Notes on a nanobody against a MOSC domain-containing protein

The site on this MOSC domain-containing protein posed a mixed chemical problem. Its strands and loops set hydrophobic side chains beside charges of both signs and exposed backbone groups, so a binder had to cover nonpolar surface while accommodating polar neighbours.

Target: MEKKISMATIVSINISGSGGVPKLPLKTAIVRFEGVEGDLNRFRTERKNGDPGRAVSIFSMERILQLQEEGHPIDIGTAGENFTIEGIDWPKMEVGMMIRFGSTLIRLSEPCAPCSKIGGSFMENEFSRIDQNKRSGWSRWSASVIEEGAVSVGDAVYLEDI

Starting binder, a 116-residue nanobody: QVQLQESGGGLVQAGGSLRLSCVASGRTISDDVMVWFRQAPGKERKFVAAILLGSTIYAESVKGRFTISRDNAKNTVHLQMNSLKPEDTAVYYCHSSRAGDREDYWGKGTQVTVSS

Folding the sequences together gives this model.
């Protein structure tokens, strides 16, 4: 089967060595089964005991831009996503979908539930604006790493058949 | 300012070895993600190997044959390339980035040509 032409790209790779938000940009990252090298995910590490399904997280550049247009102080990495991606059809994302970028392959695990930790990214702490249960297609997604690798800003993003 | 300079490329017979070096100036690279990419004519630039601190990762096509290493005293990253194949022919580029920096840096590349 021929590879599909990708309209999606990695806009930013974001990490925080001290944990928490905001995560800071990095142009090329090493991606391990445990997550992005150099990144500390306090929720996964402290509360989910290193759950591999929460190794990395992704979020929409388009949703960030729309929220900024509405006046929210959100920006790339402030909601804690590792990969900011443009060009994905977010309403169609489902658990189990495989996504390839760089030499890395990930599998979507679940929508990320927002909490007060990212409230600073929203007017009046309205972090529920990116709650999948309230607004389908607006959440970040957690994912497991299926193939370790490297990824750079600007890499094409492909949805792969399972 | 910050500059990366690759060296060590050249022409080599299949099965041979080369050692590439990337010397950085203008900042200390010990905390950077250092990456080797390669680009064959008419092809997109492809990941080869990366190092951050002591952690390394390799493209599948080079695992077991290539070794990335860092010499912090010389502000240098190396790529030891063994068992070279004609498919390894490319311009090899060194790349540096660091979390929190808006800038990344590229070397100008060094040509590696592997003849059969």
């Amino acid at each position: 089967m021929e590879k599909k032409i990708s309209m999606a790209t990695i806009v930013s790779i974001n990490i925080s060595g001290s944990g928490g938000v905001p995560k800071l940009p990095l142009k090329t990252a090493i991606v391990r089964f445990e997550g992005v090298e150099g990144d500390l995910n306090r929720f996964r590490t402290e509360r989910k005991n290193g759950d591999p399904g929460r190794a990395v997280s992704i979020f929409s550049m388009e949703r960030i831009l729309q929220l900024q247009e509405e006046g929210h102080p959100i920006d790339i990495g402030t909601a804690g996503e590792n990969f900011t991606i443009e060009g994905i059809d977010w309403p169609k994302m489902e658990v189990g979908m495989m996504i390839r970028f760089g030499s890395t392959l990930i599998r979507l695990s679940e929508p990320c539930a927002p909490c007060s930790k990212i409230g600073g990214s929203f007017m009046e702490n309205e972090f529920s604006r990116i709650d999948q249960n309230k607004r389908s297609g607006w959440s970040r997604w957690s994912a497991s790493v299926i193939e370790e690798g490297a990824v750079s800003v600007g890499d094409a993003v492909y949805l792969e058949d399972i | 300012q910050v500059q990366l300079q690759e060296s060590g490329g050249g022409l080599v017979q299949a099965g041979g070895s080369l050692r590439l070096s990337c010397v950085a100036s203008g900042r200390t690279i010990s905390d950077d993600v250092m990456v080797w990419f390669r680009q064959a004519p008419g092809k997109e630039r492809k990941f080869v190997a990366a190092i951050l601190l002591g952690s390394t990762i390799y493209a599948e096509s080079v695992k077991g044959r290539f070794t990335i290493s860092r010499d912090n005293a010389k502000n240098t990253v190396h790529l030891q390339m063994n068992s070279l194949k004609p498919e390894d022919t490319a311009v090899y580029y060194c790349h540096s980035s660091r979390a929190g920096d808006r800038e990344d840096y590229w070397g100008k590349g060094t040509q590696v040509t592997v003849s059969s």

However plausible, all structures and binding effects here were computed, not measured. Numbering is sequential along each chain rather than by an antibody scheme. Each variant was compared with the parent, the best design up to that point. Mutations are always in the binder.

The first variant was S55→R + I57→Q, both in CDR2. S55 had hydrogen-bonded to target R32 and E37, and I57 had rested against I30, E148 and G149. With this pair, the model suggested, the binder may well bind far less avidly. No reliable pose emerged. Arginine near the target's R32, or a polar group replacing hydrophobic contact, could each have been responsible.

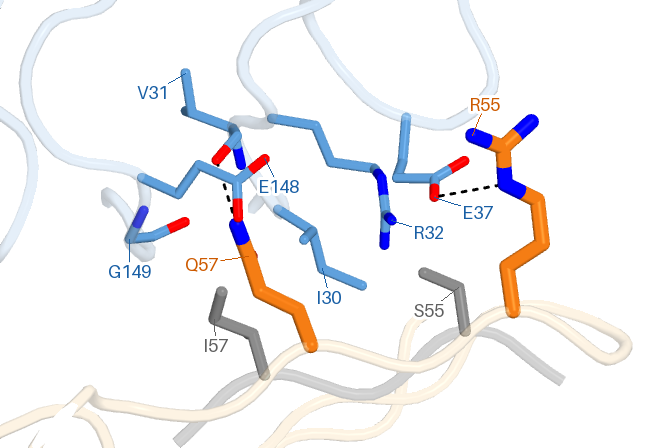
S55→R + I57→Q near target I30, R32, E37, E148 and G149, with old side chains gray, new ones orange and target residues blue. The close-ups each come from a single predicted structure, whose polar contacts are dashed; only those that persist from model to model count as bonds in the text.

Next came I57→P + S97→E. I57 had covered target I30, while S97 in CDR3 had touched K27 and hydrogen-bonded to the T28 backbone. Predicted binding was sharply down against the parent, and the complex could not be placed with confidence. Proline may have distorted the binder's backbone, or glutamate may have been a poor partner for the target's.

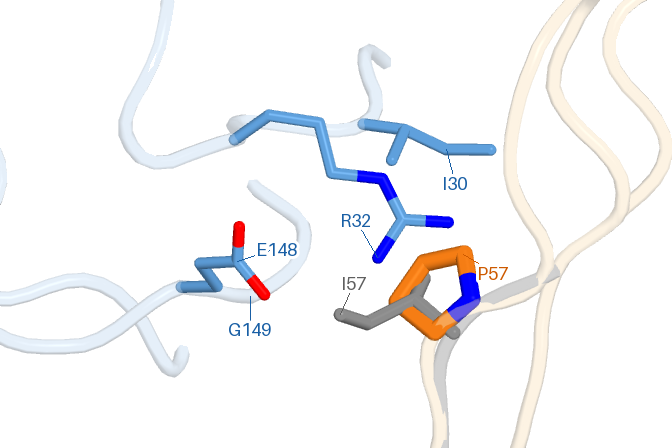
I57→P, laid onto the parent's pose, near target I30, R32, E148 and G149.

S97→N + R102→Y changed the same serine, along with a CDR3 arginine that only grazed target K27. With both present, the binder's hold was predicted to tighten. N97 hydrogen-bonded to the backbone of K27 and T28 and lay against both, while Y102 brushed P25 and K27. The amide plausibly matched the exposed backbone better, though removing a positive charge near K27 might also have helped. This became the parent.

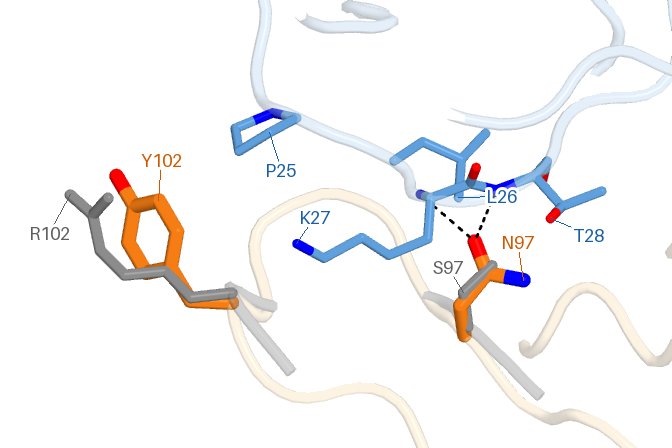
S97→N + R102→Y beside target P25, L26, K27 and T28.

In A50→K + D104→E, the CDR2 alanine had contacted target I30 and the CDR3 aspartate had contacted K27. The pair made the binder much worse in the prediction, with no dependable pose. A long, charged lysine against isoleucine seemed the likelier problem, but the mutations were not separated.

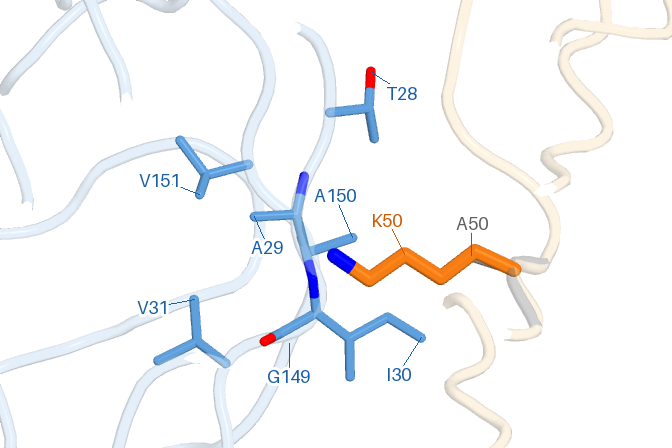
A50→K, laid onto the parent's pose, near target T28, I30, G149 and A150.

G100→L replaced a CDR3 glycine whose backbone hydrogen-bonded to that of target P25. This variant was expected to bind far less avidly. L100 leaned on L24 and binder D104 gained a salt bridge to K27, but the backbone bond was gone. Glycine probably allowed a loop shape or close approach that leucine could not.

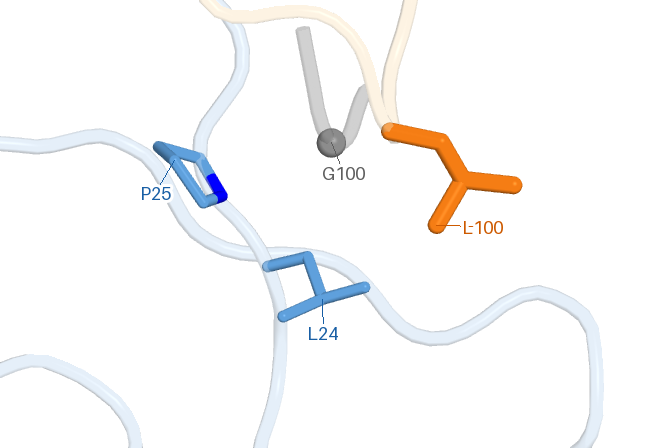
G100→L beside target L24 and P25.

L52→Y altered a CDR2 leucine that lay against target E37. Computed binding went up relative to the parent. Y52 reached G38 as well as E37, although binder S55 lost its hydrogen bond to R32. The flat ring likely covered this loop more fully, since glycine leaves the backbone accessible. The tyrosine was carried forward.

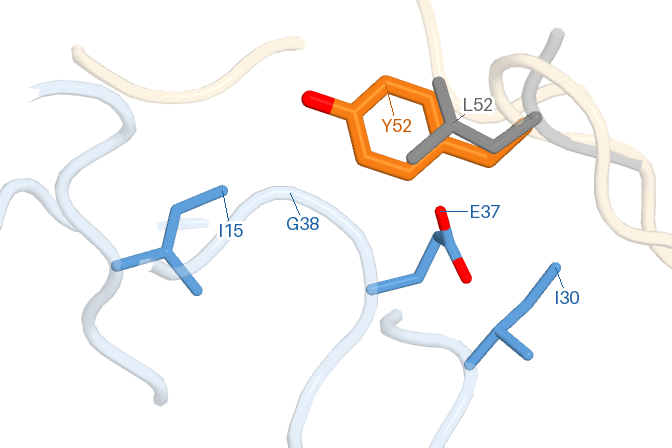
L52→Y near target I15, I30, E37 and G38.

R98→S shortened a CDR3 residue in only marginal contact with target P25 and L26. The modelled hold loosened. S98 skimmed the same residues, so the contacts did not explain the loss.

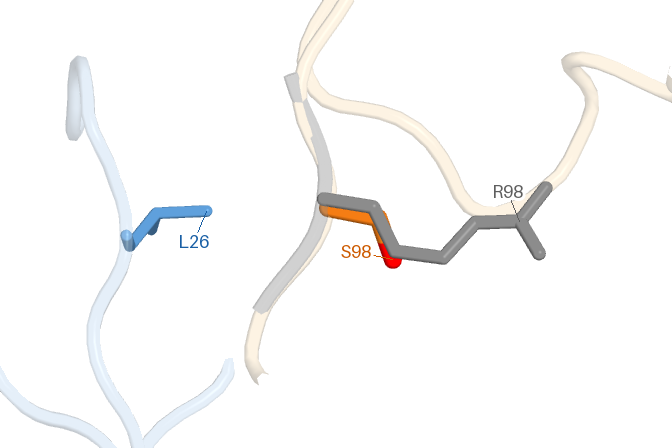
R98→S beside target L26.

Y52→D + D101→S replaced the ring over target E37 and G38, plus a CDR3 aspartate at the fringe of P25. The prediction was for much poorer binding. D52 touched E37 but no longer G38, S101 stayed peripheral, and binder S55 regained its bond to R32. Exchanging the ring for an acid beside a glutamate was a plausible cause, though D101→S may have contributed.

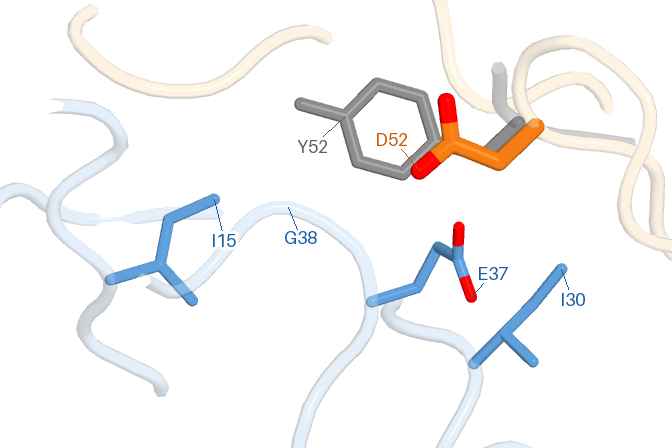
Y52→D near target I15, I30, E37 and G38.

Y52→W + N97→H changed both that ring and the asparagine bonded to the target's K27 and T28 backbone. The binder was now expected to bind less avidly. W52 added contact with I15, while H97 lay against L26 and K27 and kept only the K27 backbone bond. Binder S55 switched its hydrogen bond from E37 to R32. The bulkier ring may have shifted CDR2, but either mutation could have carried the cost.

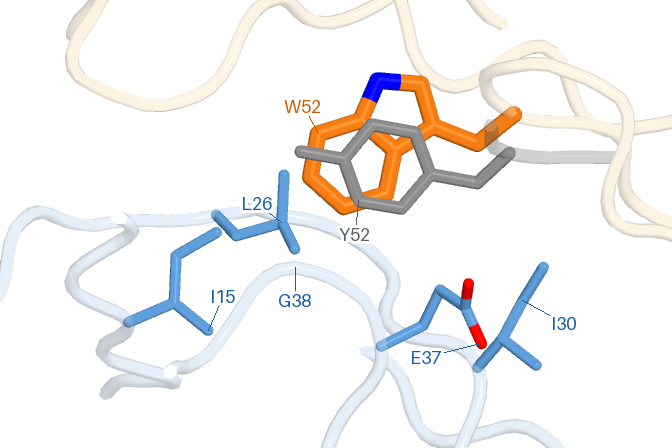
Y52→W near target I15, L26, I30, E37 and G38.

Y52→W + N97→D replaced the same residues, again facing target E37 and G38 and the K27 and T28 backbone. Predicted binding fell far below the parent's. W52 again reached I15 and binder S55 bonded to R32, while D97 kept the K27 backbone bond but lost T28. Only position 97 differed from the preceding variant, so aspartate appeared less suitable than histidine, perhaps because its charge was costly to bury.

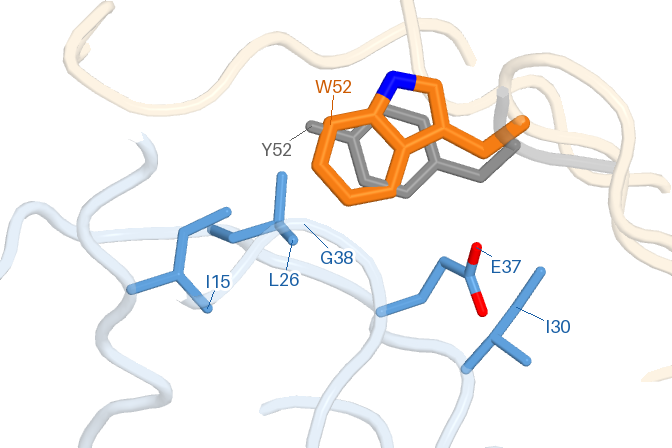
Y52→W, from the variant carrying N97→D, near target I15, L26, I30, E37 and G38.

S55→D + N97→T changed that asparagine and a serine that touched target I30 and hydrogen-bonded to E37. With both in place, the computed hold loosened greatly. D55 formed a salt bridge with R32 but sat close to the like charge of E37. T97 contacted L26, K27 and T28 without the T28 backbone bond, and binder H95 gained a hydrogen bond to T28. Repulsion at position 55 may have outweighed the gains, though threonine's share was unknown.

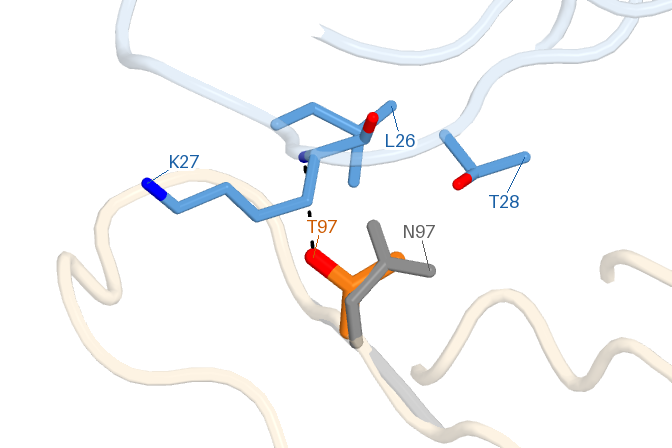
N97→T beside target L26, K27 and T28.

A50→V + N97→H enlarged the alanine on target I30 and replaced the asparagine along K27 and T28. Together they made the binder bind better in the model. V50 stayed on I30, and H97 lay against L26 and K27, bonding to the K27 backbone. New contacts joined binder V33 to target T28, L53 to E37, and I57 to A150. Valine may have filled the space by I30 and settled its neighbours, but neither mutation was tested alone. Both entered the parent.

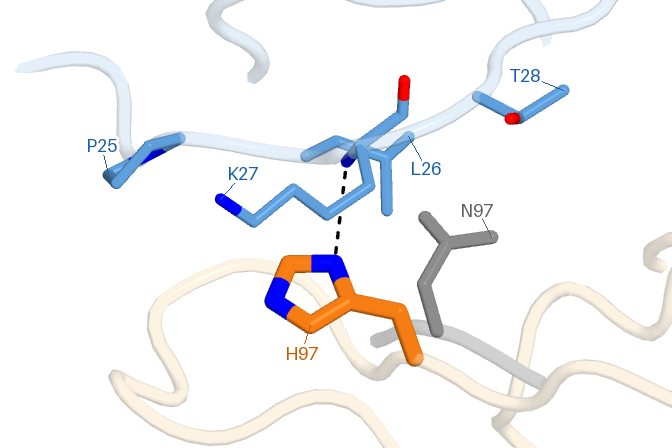
N97→H beside target P25, L26, K27 and T28.

Y52→K put a positive charge where the ring had covered target E37 and G38. The prediction was for far less avid binding, and no trustworthy pose was found. Despite the nearby glutamate, an opposite charge apparently could not substitute for the ring's surface.

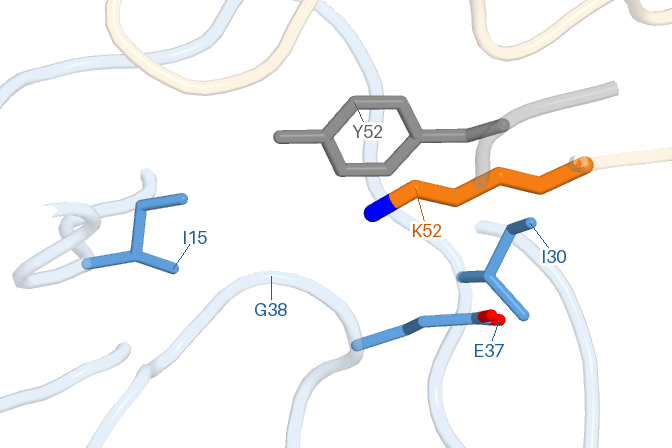
Y52→K near target I15, I30, E37 and G38.

Y52→D + A99→Y changed that tyrosine and a CDR3 alanine resting on target I15. Modelled binding dropped steeply, leaving the pose unresolved. The acid may have been repelled by E37, and the new ring may have been crowded by I15.

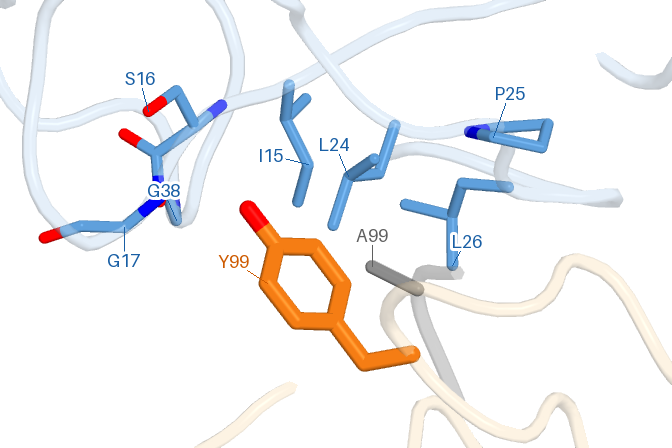
A99→Y, laid onto the parent's pose, near target I15, L24, P25, L26 and G38.

Y52→A + A99→M shrank the residue over target E37 and G38 and lengthened the one on I15. The hold was predicted to loosen greatly, again without a credible pose. Losing the ring could have sufficed, so methionine could not be judged separately.

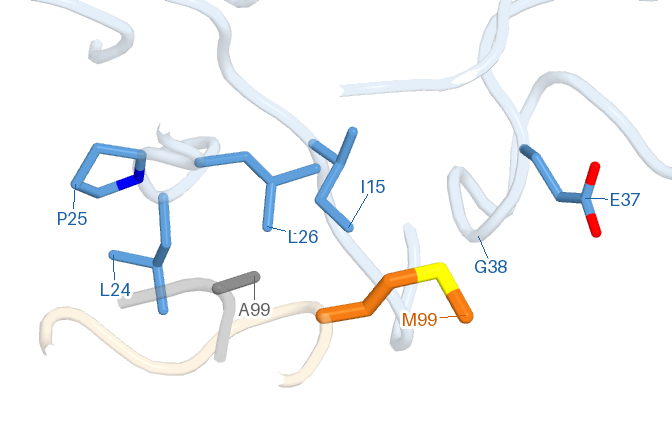
A99→M near target I15, L24, P25, L26, E37 and G38.

The best design overall was the parent established by A50→V + N97→H. Relative to the start it carried A50→V + L52→Y + S97→H + R102→Y, and it was predicted to bind far better, with a confidently modelled interface.

Final binder: QVQLQESGGGLVQAGGSLRLSCVASGRTISDDVMVWFRQAPGKERKFVAVIYLGSTIYAESVKGRFTISRDNAKNTVHLQMNSLKPEDTAVYYCHSHRAGDYEDYWGKGTQVTVSS

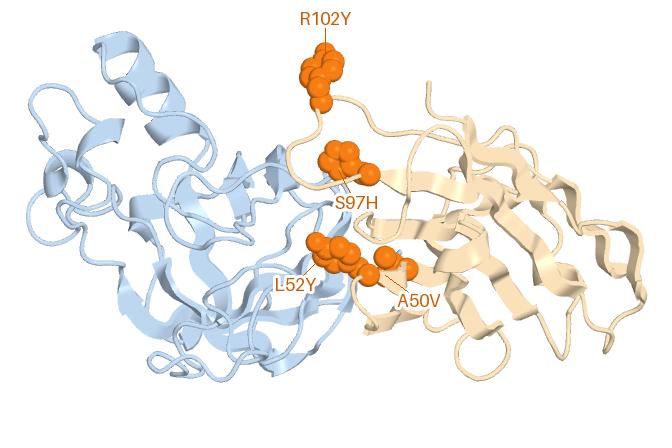
The whole final complex, with the target pale blue, the binder pale orange and side chains that differ from the start as orange spheres.

Taken together, the predictions favored nonpolar cover along the target's strands: binder V33 and V35 at T28, F47 at A150, V50 at I30, and I57 across I30, G149 and A150. Over target E37 and G38 they favored tyrosine at binder position 52, with a small, neutral S55 bonding to E37 and the T56 backbone bonding to R32. In CDR3 they favored asparagine or histidine at 97 against the target's K27 backbone, and glycine at 100 to pair with P25. The best design also kept A99 on target I15 and H95 and D104 against K27.

The clearest things to avoid, each predicted to weaken binding on its own, were lysine at 52, leucine at 100 and serine in place of R98. Variants with new charges at 50, 55 or 97, glutamine or proline at 57, tryptophan, aspartate or alanine at 52, or bulk at 99 also fared poorly, though always alongside another mutation. Overall, the models preferred close shape fit and backbone hydrogen bonds to added charge pairs.